# A nanobody against an electron transfer DM13 protein

The starting design is a 122-residue nanobody (VHH) that rests its CDR loops and part of its framework against surface loops of the target, an electron transfer DM13 protein from Pseudomonadota. All structures and binding outcomes here are computed predictions, and none comes from an assay.

Target sequence: MLEEKAQSALFTAELTRGLKGSDFLHWGEGTISVSTTEIVHEGKLAPGPDYMVYLTNEFVEDEAEFEVIKDQARLIGPVKTFGGFLLSVPEGVDVNAHTTVVVWCESFGEFITAAKYR

Starting design: AVQLQASGGGFVQPGGSLRLSCAASGFTFGIAVMGWFRQAPGKEREFVSYIYIREGITYYEDSVKGRFTISRDNSKNTVYLQMNSLRAEDTATYYCAAAVYDSRIRKLLFYWGQGTQVTVSS

Numbering is sequential along each chain and follows no antibody scheme. The binder's Phe37, Ala97, Ala99, Phe110 and Trp112 gather around target Phe24, while its Val33, Tyr50 and Ala99 meet target Leu25. Binder Phe47, Tyr50, Tyr52 and Tyr59 line the target's Pro47–Gly48–Pro49 loop.

Each candidate is made from the template, meaning the best design so far. Substitutions are always in the binder.

## The three CDR loops

Q: Tyr52 in CDR2 lies against target Pro49 and Phe108. Would a Tyr52→Asp candidate be predicted to lose grip?

A: Yes, its predicted grip loosens greatly, and the template stays. No reliable pose emerges, probably because a short, charged side chain cannot cover these nonpolar rings.

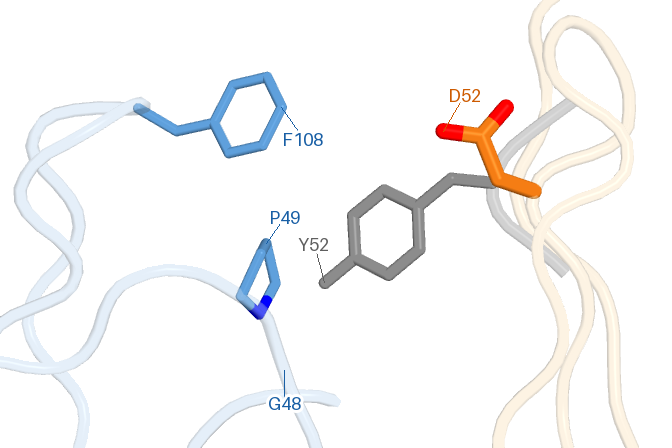
Tyr52→Asp, with the old side chain gray, the new one orange, and target Gly48, Pro49 and Phe108 blue. Throughout, dashed lines are the polar contacts of just the one model drawn; the description keeps to bonds found in a majority of the models.

Q: Leu108 in CDR3 grazes target Leu25 and His26. Where does Leu108→Phe land relative to the template?

A: On par in the prediction, so it is not kept. The ring settles against target Leu25, His26 and Glu110, but the extra contact brings no evident benefit.

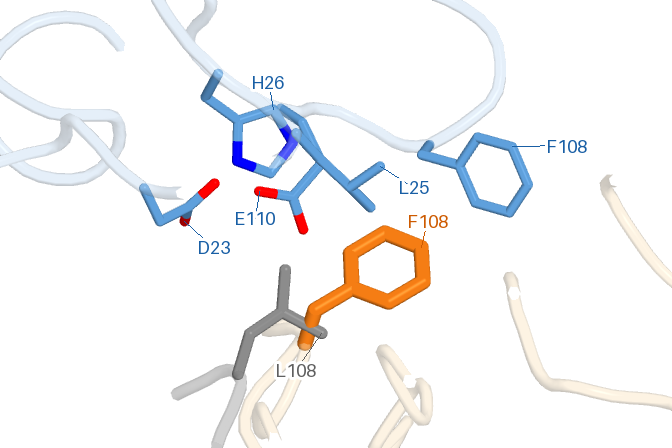
Leu108→Phe beside target Leu25, His26 and Glu110.

Q: Phe29 in CDR1 has no lasting contact with the target. Would swapping the template for Phe29→Asp improve predicted binding?

A: Yes, and this becomes the template. Asp29 also stays off the target. Elsewhere, binder Arg45 meets target Phe24, binder Ala97 and Phe110 leave that ring, and binder Ala99 leaves target Leu25. A polar residue may suit this loop better, but the contacts give no clear explanation.

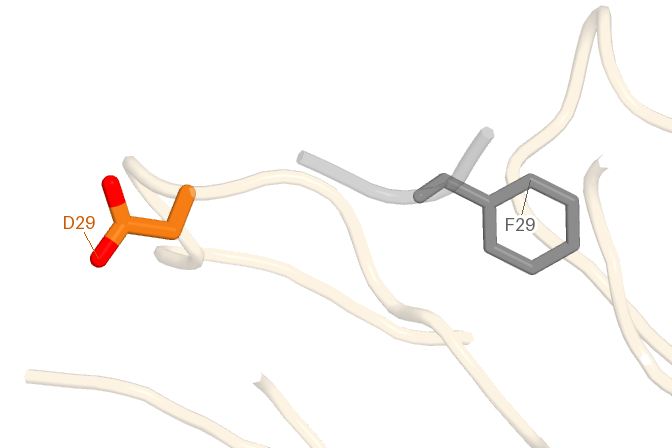
Phe29→Asp, with the old binder laid onto the new pose and no target residue near enough to draw.

## CDR2 along the target's proline loop

Q: Tyr59 in CDR2 covers target Pro47, Gly48, Pro49 and Phe82, and hydrogen-bonds to the Gly48 backbone. Is predicted binding diminished by Tyr59→Leu?

A: Yes, severely, so Tyr59 stays. The candidate cannot be placed with confidence, plausibly because leucine has neither the broad ring nor the hydroxyl.

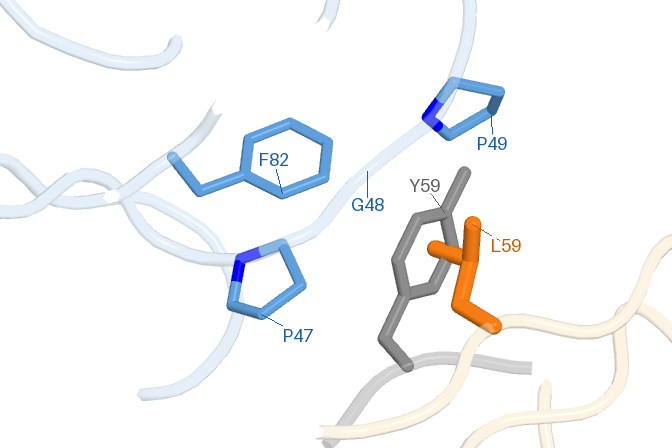
Tyr59→Leu beside target Pro47, Gly48, Pro49 and Phe82.

Q: Glu55 in CDR2 only brushes target Phe108. Would Glu55→Val loosen the modelled grip?

A: Yes, and it is set aside. Valine makes no stable contact, while binder Ala97 and Phe110 replace Arg45 against target Phe24. These shifts do not readily explain the loss.

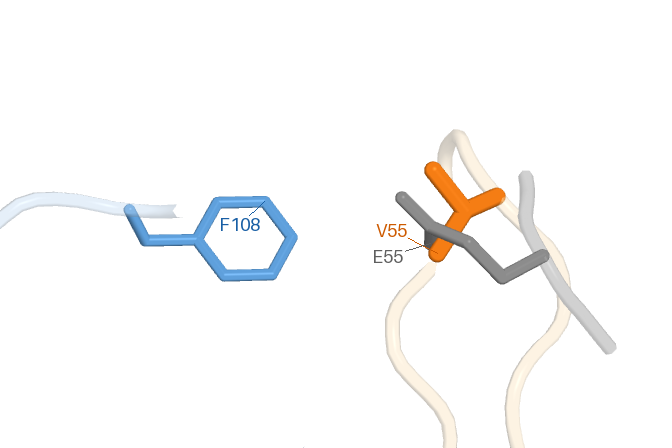
Glu55→Val near target Phe108.

Q: Tyr59 spans the target's proline loop, and Phe110 in CDR3 touches target Asp23 and Leu25. Where does a candidate with Tyr59→Val and Phe110→Tyr land?

A: Below the template in the prediction, so neither is kept. Val59 reaches only target Pro47, while Tyr110 hydrogen-bonds to target Asp23 and still touches Leu25. Among other shifts, binder Phe47 leaves target Pro47 and binder Tyr50 loses its hydrogen bond there. A poorer fit to this loop is the likely cost, though the two effects cannot be separated.

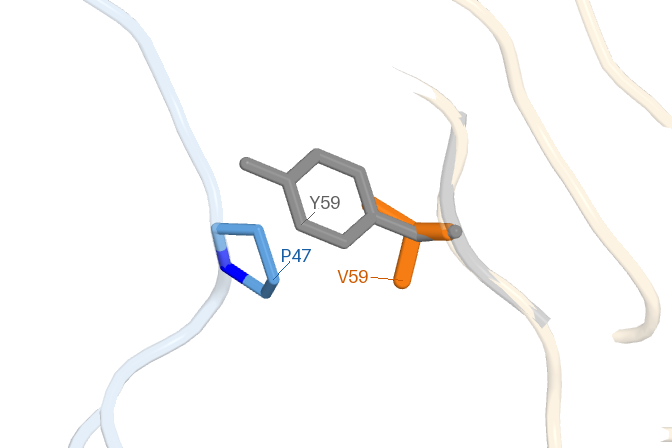
Tyr59→Val near target Pro47, with the old binder laid onto the new pose.

## Around target Phe108, Glu110 and Pro47

Q: Ala32 in CDR1 makes no consistent target contact. Would swapping in Ala32→Arg improve predicted binding?

A: Yes, and the candidate becomes the template. Arg32 lies along target Phe108 and forms a salt bridge with target Glu110. Its long chain and positive tip seem well matched to an aromatic ring beside an acid.

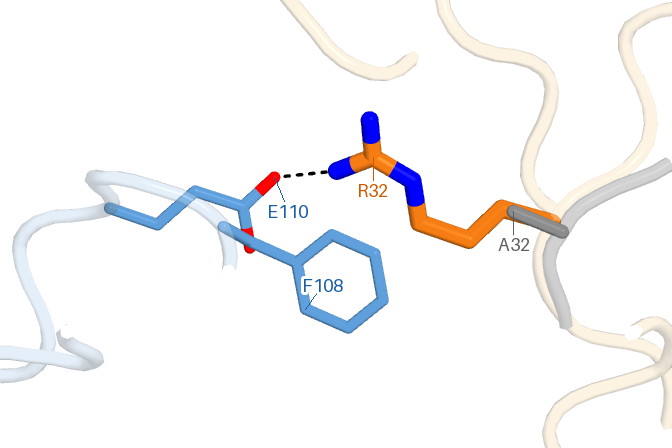
Ala32→Arg beside target Phe108 and Glu110.

Q: Tyr59 still contacts the target's proline loop and Phe82. Does Tyr59→Lys diminish computed binding?

A: Yes, sharply, and the template stands. No dependable pose is found. Flexible, charged lysine probably cannot reproduce the ring's packing or its hydroxyl's position.

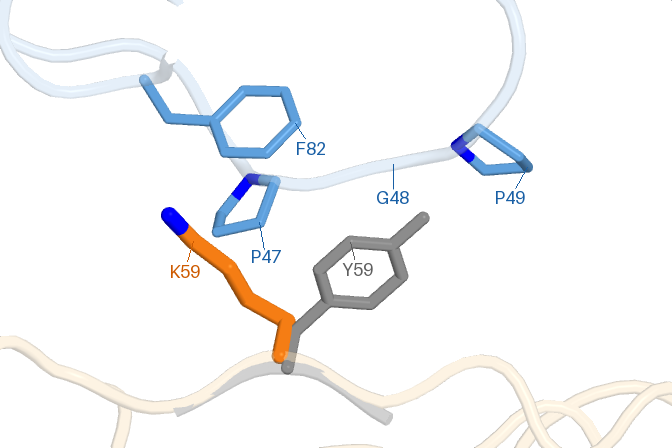
Tyr59→Lys laid onto the earlier design's pose, with target Pro47, Gly48, Pro49 and Phe82.

Q: Arg32 engages target Phe108 and Glu110. Tyr50 in CDR2 touches target Leu25 and Pro47 and hydrogen-bonds to the Pro47 backbone. Would Arg32→Lys with Tyr50→Trp lose grip?

A: Yes, the predicted grip is far looser, and both are dropped. Lys32 keeps the salt bridge but leaves target Phe108. Trp50 loses the hydrogen bond and reaches target Phe24, which binder Phe37 releases. The larger ring may crowd the site, but either substitution could be responsible.

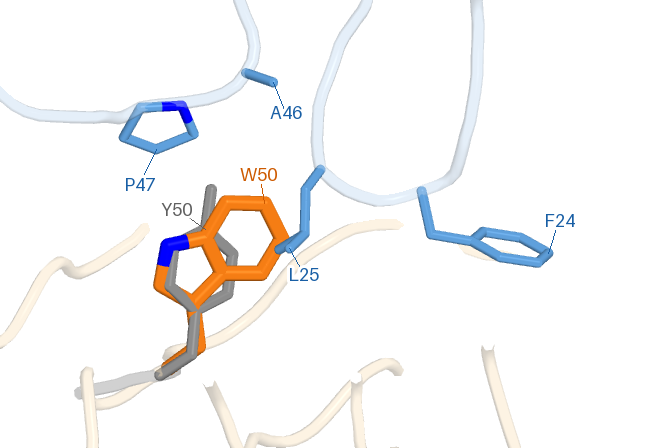
Tyr50→Trp beside target Phe24, Leu25 and Pro47.

Q: Tyr50→Met replaces that same tyrosine, on target Leu25 and Pro47, with no other change. Where does this candidate land?

A: Its predicted binding falls below that of the template, which stays. Methionine touches both residues but lacks the backbone hydrogen bond, suggesting that nonpolar contact alone falls short.

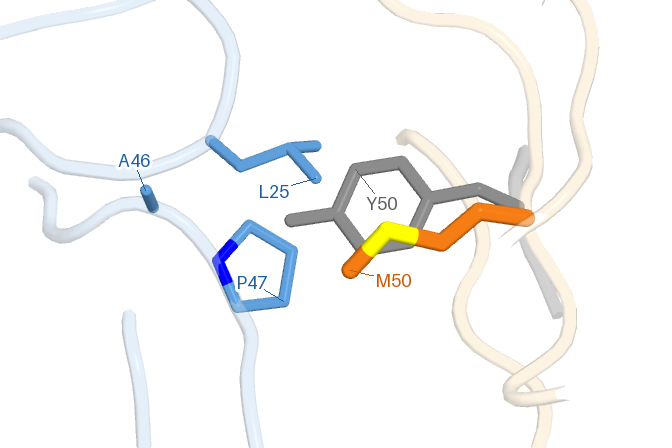
Tyr50→Met beside target Leu25, Ala46 and Pro47.

## The rim and centre of the interface

Q: Arg106 in CDR3 has no settled target partner. Would swapping in Arg106→Glu improve predicted binding?

A: No, it is a lateral change and is not adopted. Glutamate finds no partner either, which may be why reversing the charge matters little.

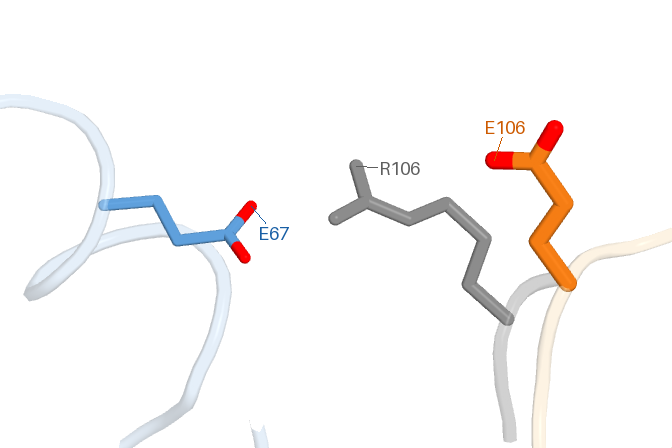
Arg106→Glu near target Glu67.

Q: Tyr50 rests on target Leu25 and Pro47. Is modelled binding diminished by Tyr50→Arg?

A: Yes, greatly, so Tyr50 remains. The candidate has no convincing pose, perhaps because burying a charge against these nonpolar residues is costly.

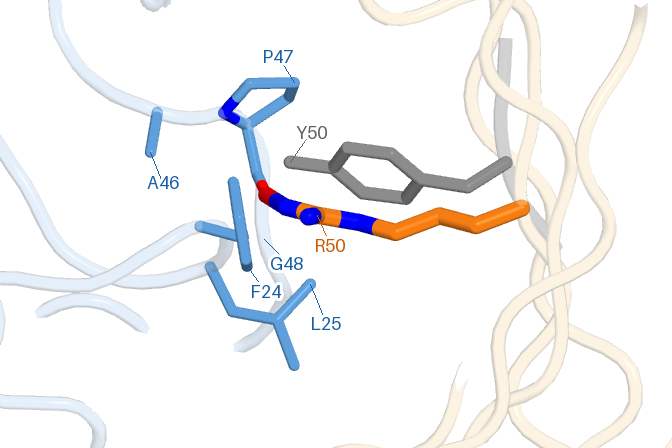
Tyr50→Arg beside target Phe24, Leu25 and Pro47.

Q: Arg32 contacts target Phe108 and Glu110, and Glu55 skims that same Phe108. Would Arg32→Ile with Glu55→Ile lose grip?

A: Yes, the computed grip weakens greatly, and neither is kept. Ile32 still touches target Phe108 but cannot form the salt bridge, and Ile55 makes no lasting contact. The missing charge pair probably matters, but valine at 55 was a setback alone, so both may contribute.

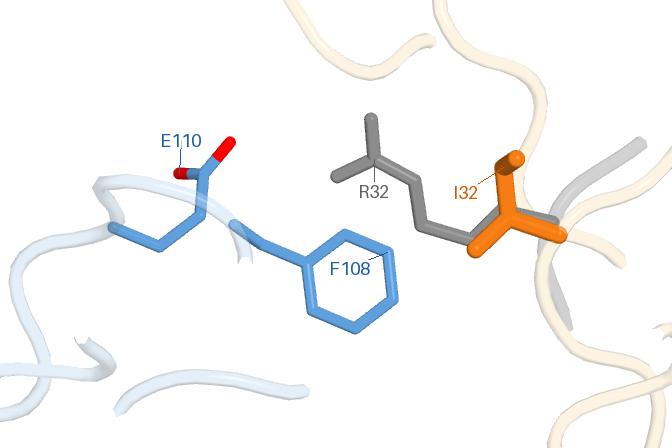
Arg32→Ile beside target Phe108 and Glu110.

Q: Neither Gly30 in CDR1 nor Thr58 in CDR2 stays in touch with the target. Where does Gly30→Ser with Thr58→Ile land?

A: Above the template in the prediction, and both are carried forward. Neither new residue makes steady contact. Elsewhere, binder Arg45 meets target Phe24, binder Phe47 meets target Trp27, and binder Tyr101 hydrogen-bonds to target Glu63, while binder Glu61 loses a salt bridge with target Lys44. The benefit appears indirect and cannot be assigned to either substitution.

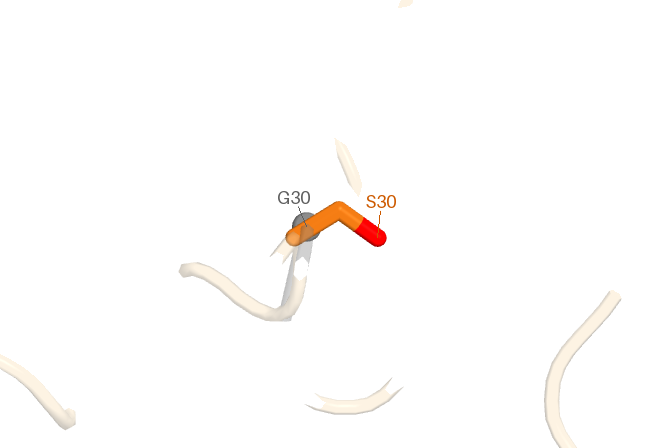
Gly30→Ser, with no target residue close enough to draw.

Q: Tyr50 retains its contacts with target Leu25 and Pro47. Would swapping in Tyr50→Leu improve predicted binding?

A: No, it is a setback, and the template holds. Leucine touches only target Leu25, and binder Phe47 leaves target Trp27. Losing both packing and the hydrogen bond at target Pro47 is the likely cause.

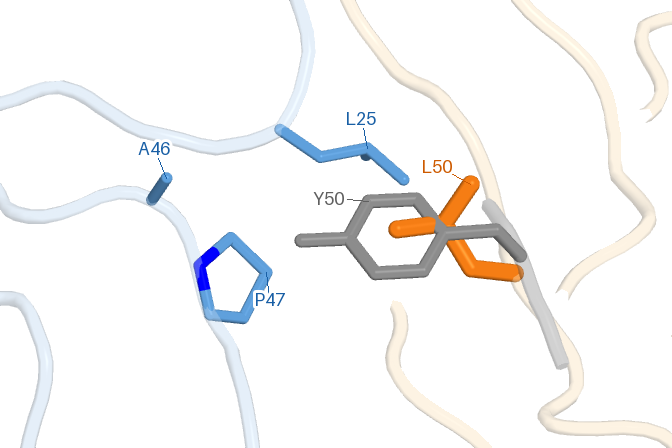
Tyr50→Leu beside target Leu25, Ala46 and Pro47.

Q: Lys107 in CDR3 lightly touches target Lys20. Is predicted binding diminished by Lys107→Arg?

A: No, it is about the same, and Lys107 stays. Arginine hydrogen-bonds to the backbone of target Lys20 and Ser22, but such bonds may merely replace ones made with water.

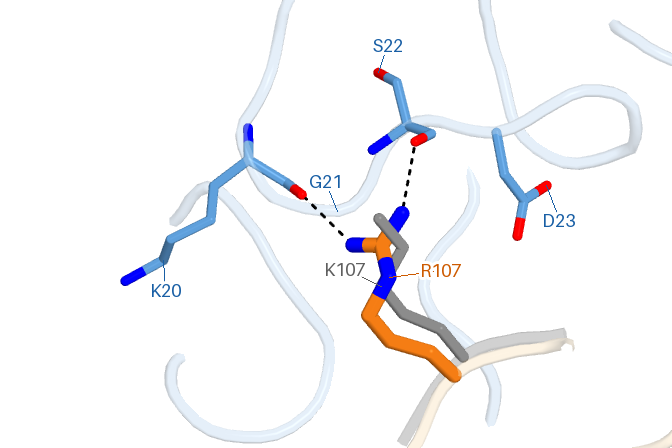
Lys107→Arg beside target Lys20, Gly21, Ser22 and Asp23.

Q: Tyr52 leans on target Pro49 and Phe108. Would a Tyr52→His candidate lose grip?

A: Yes, its predicted grip loosens, and it is not kept. His52 touches target Gly48 and Pro49 and hydrogen-bonds to the Pro47 backbone, but leaves Phe108. The pose shifts, and binder Tyr59 loses its bond to target Gly48. The smaller, more polar ring apparently gains contacts at its neighbours' expense.

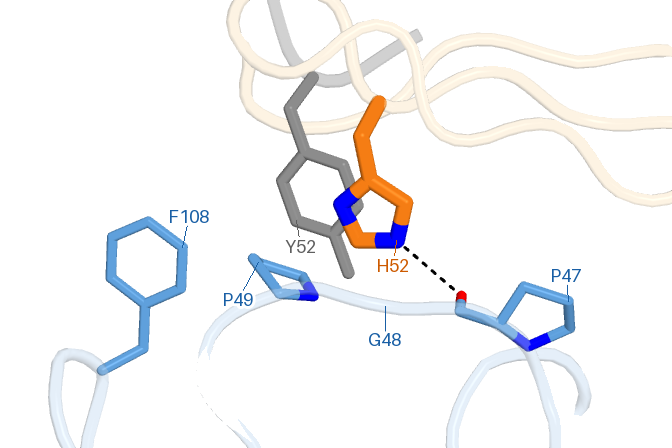
Tyr52→His beside target Pro47, Gly48, Pro49 and Phe108.

## The whole interface

The best design carries Phe29→Asp, Gly30→Ser, Ala32→Arg and Thr58→Ile. It is predicted to bind far better than the start, with a confidently modelled interface.

Final design: AVQLQASGGGFVQPGGSLRLSCAASGFTDSIRVMGWFRQAPGKEREFVSYIYIREGIIYYEDSVKGRFTISRDNSKNTVYLQMNSLRAEDTATYYCAAAVYDSRIRKLLFYWGQGTQVTVSS

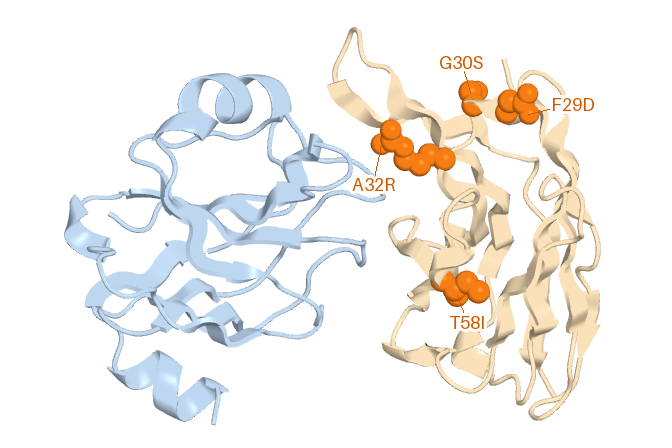
The final complex, with the target pale blue, the binder pale orange, and side chains that differ from the start as orange spheres.

The predictions favor tyrosine at binder positions 50, 52 and 59. Their rings cover the target's proline loop and nearby Leu25, Phe82 and Phe108, and Tyr50 and Tyr59 also hydrogen-bond to the loop's backbone. At binder position 32 they favor arginine, which reaches both target Phe108 and Glu110. Binder Phe37, Arg45, Phe110 and Trp112 surround target Phe24, though none was tested alone.

For less clear reasons, the predictions also favor binder Asp29, Glu55, and Ser30 paired with Ile58. The substitutions tried at binder positions 106 to 108 change little, even though Arg106 pairs with target Glu67 in the final model. The changes to avoid are those that give up the three tyrosines, especially for a charged side chain, and probably those that cost Arg32 either of its partners.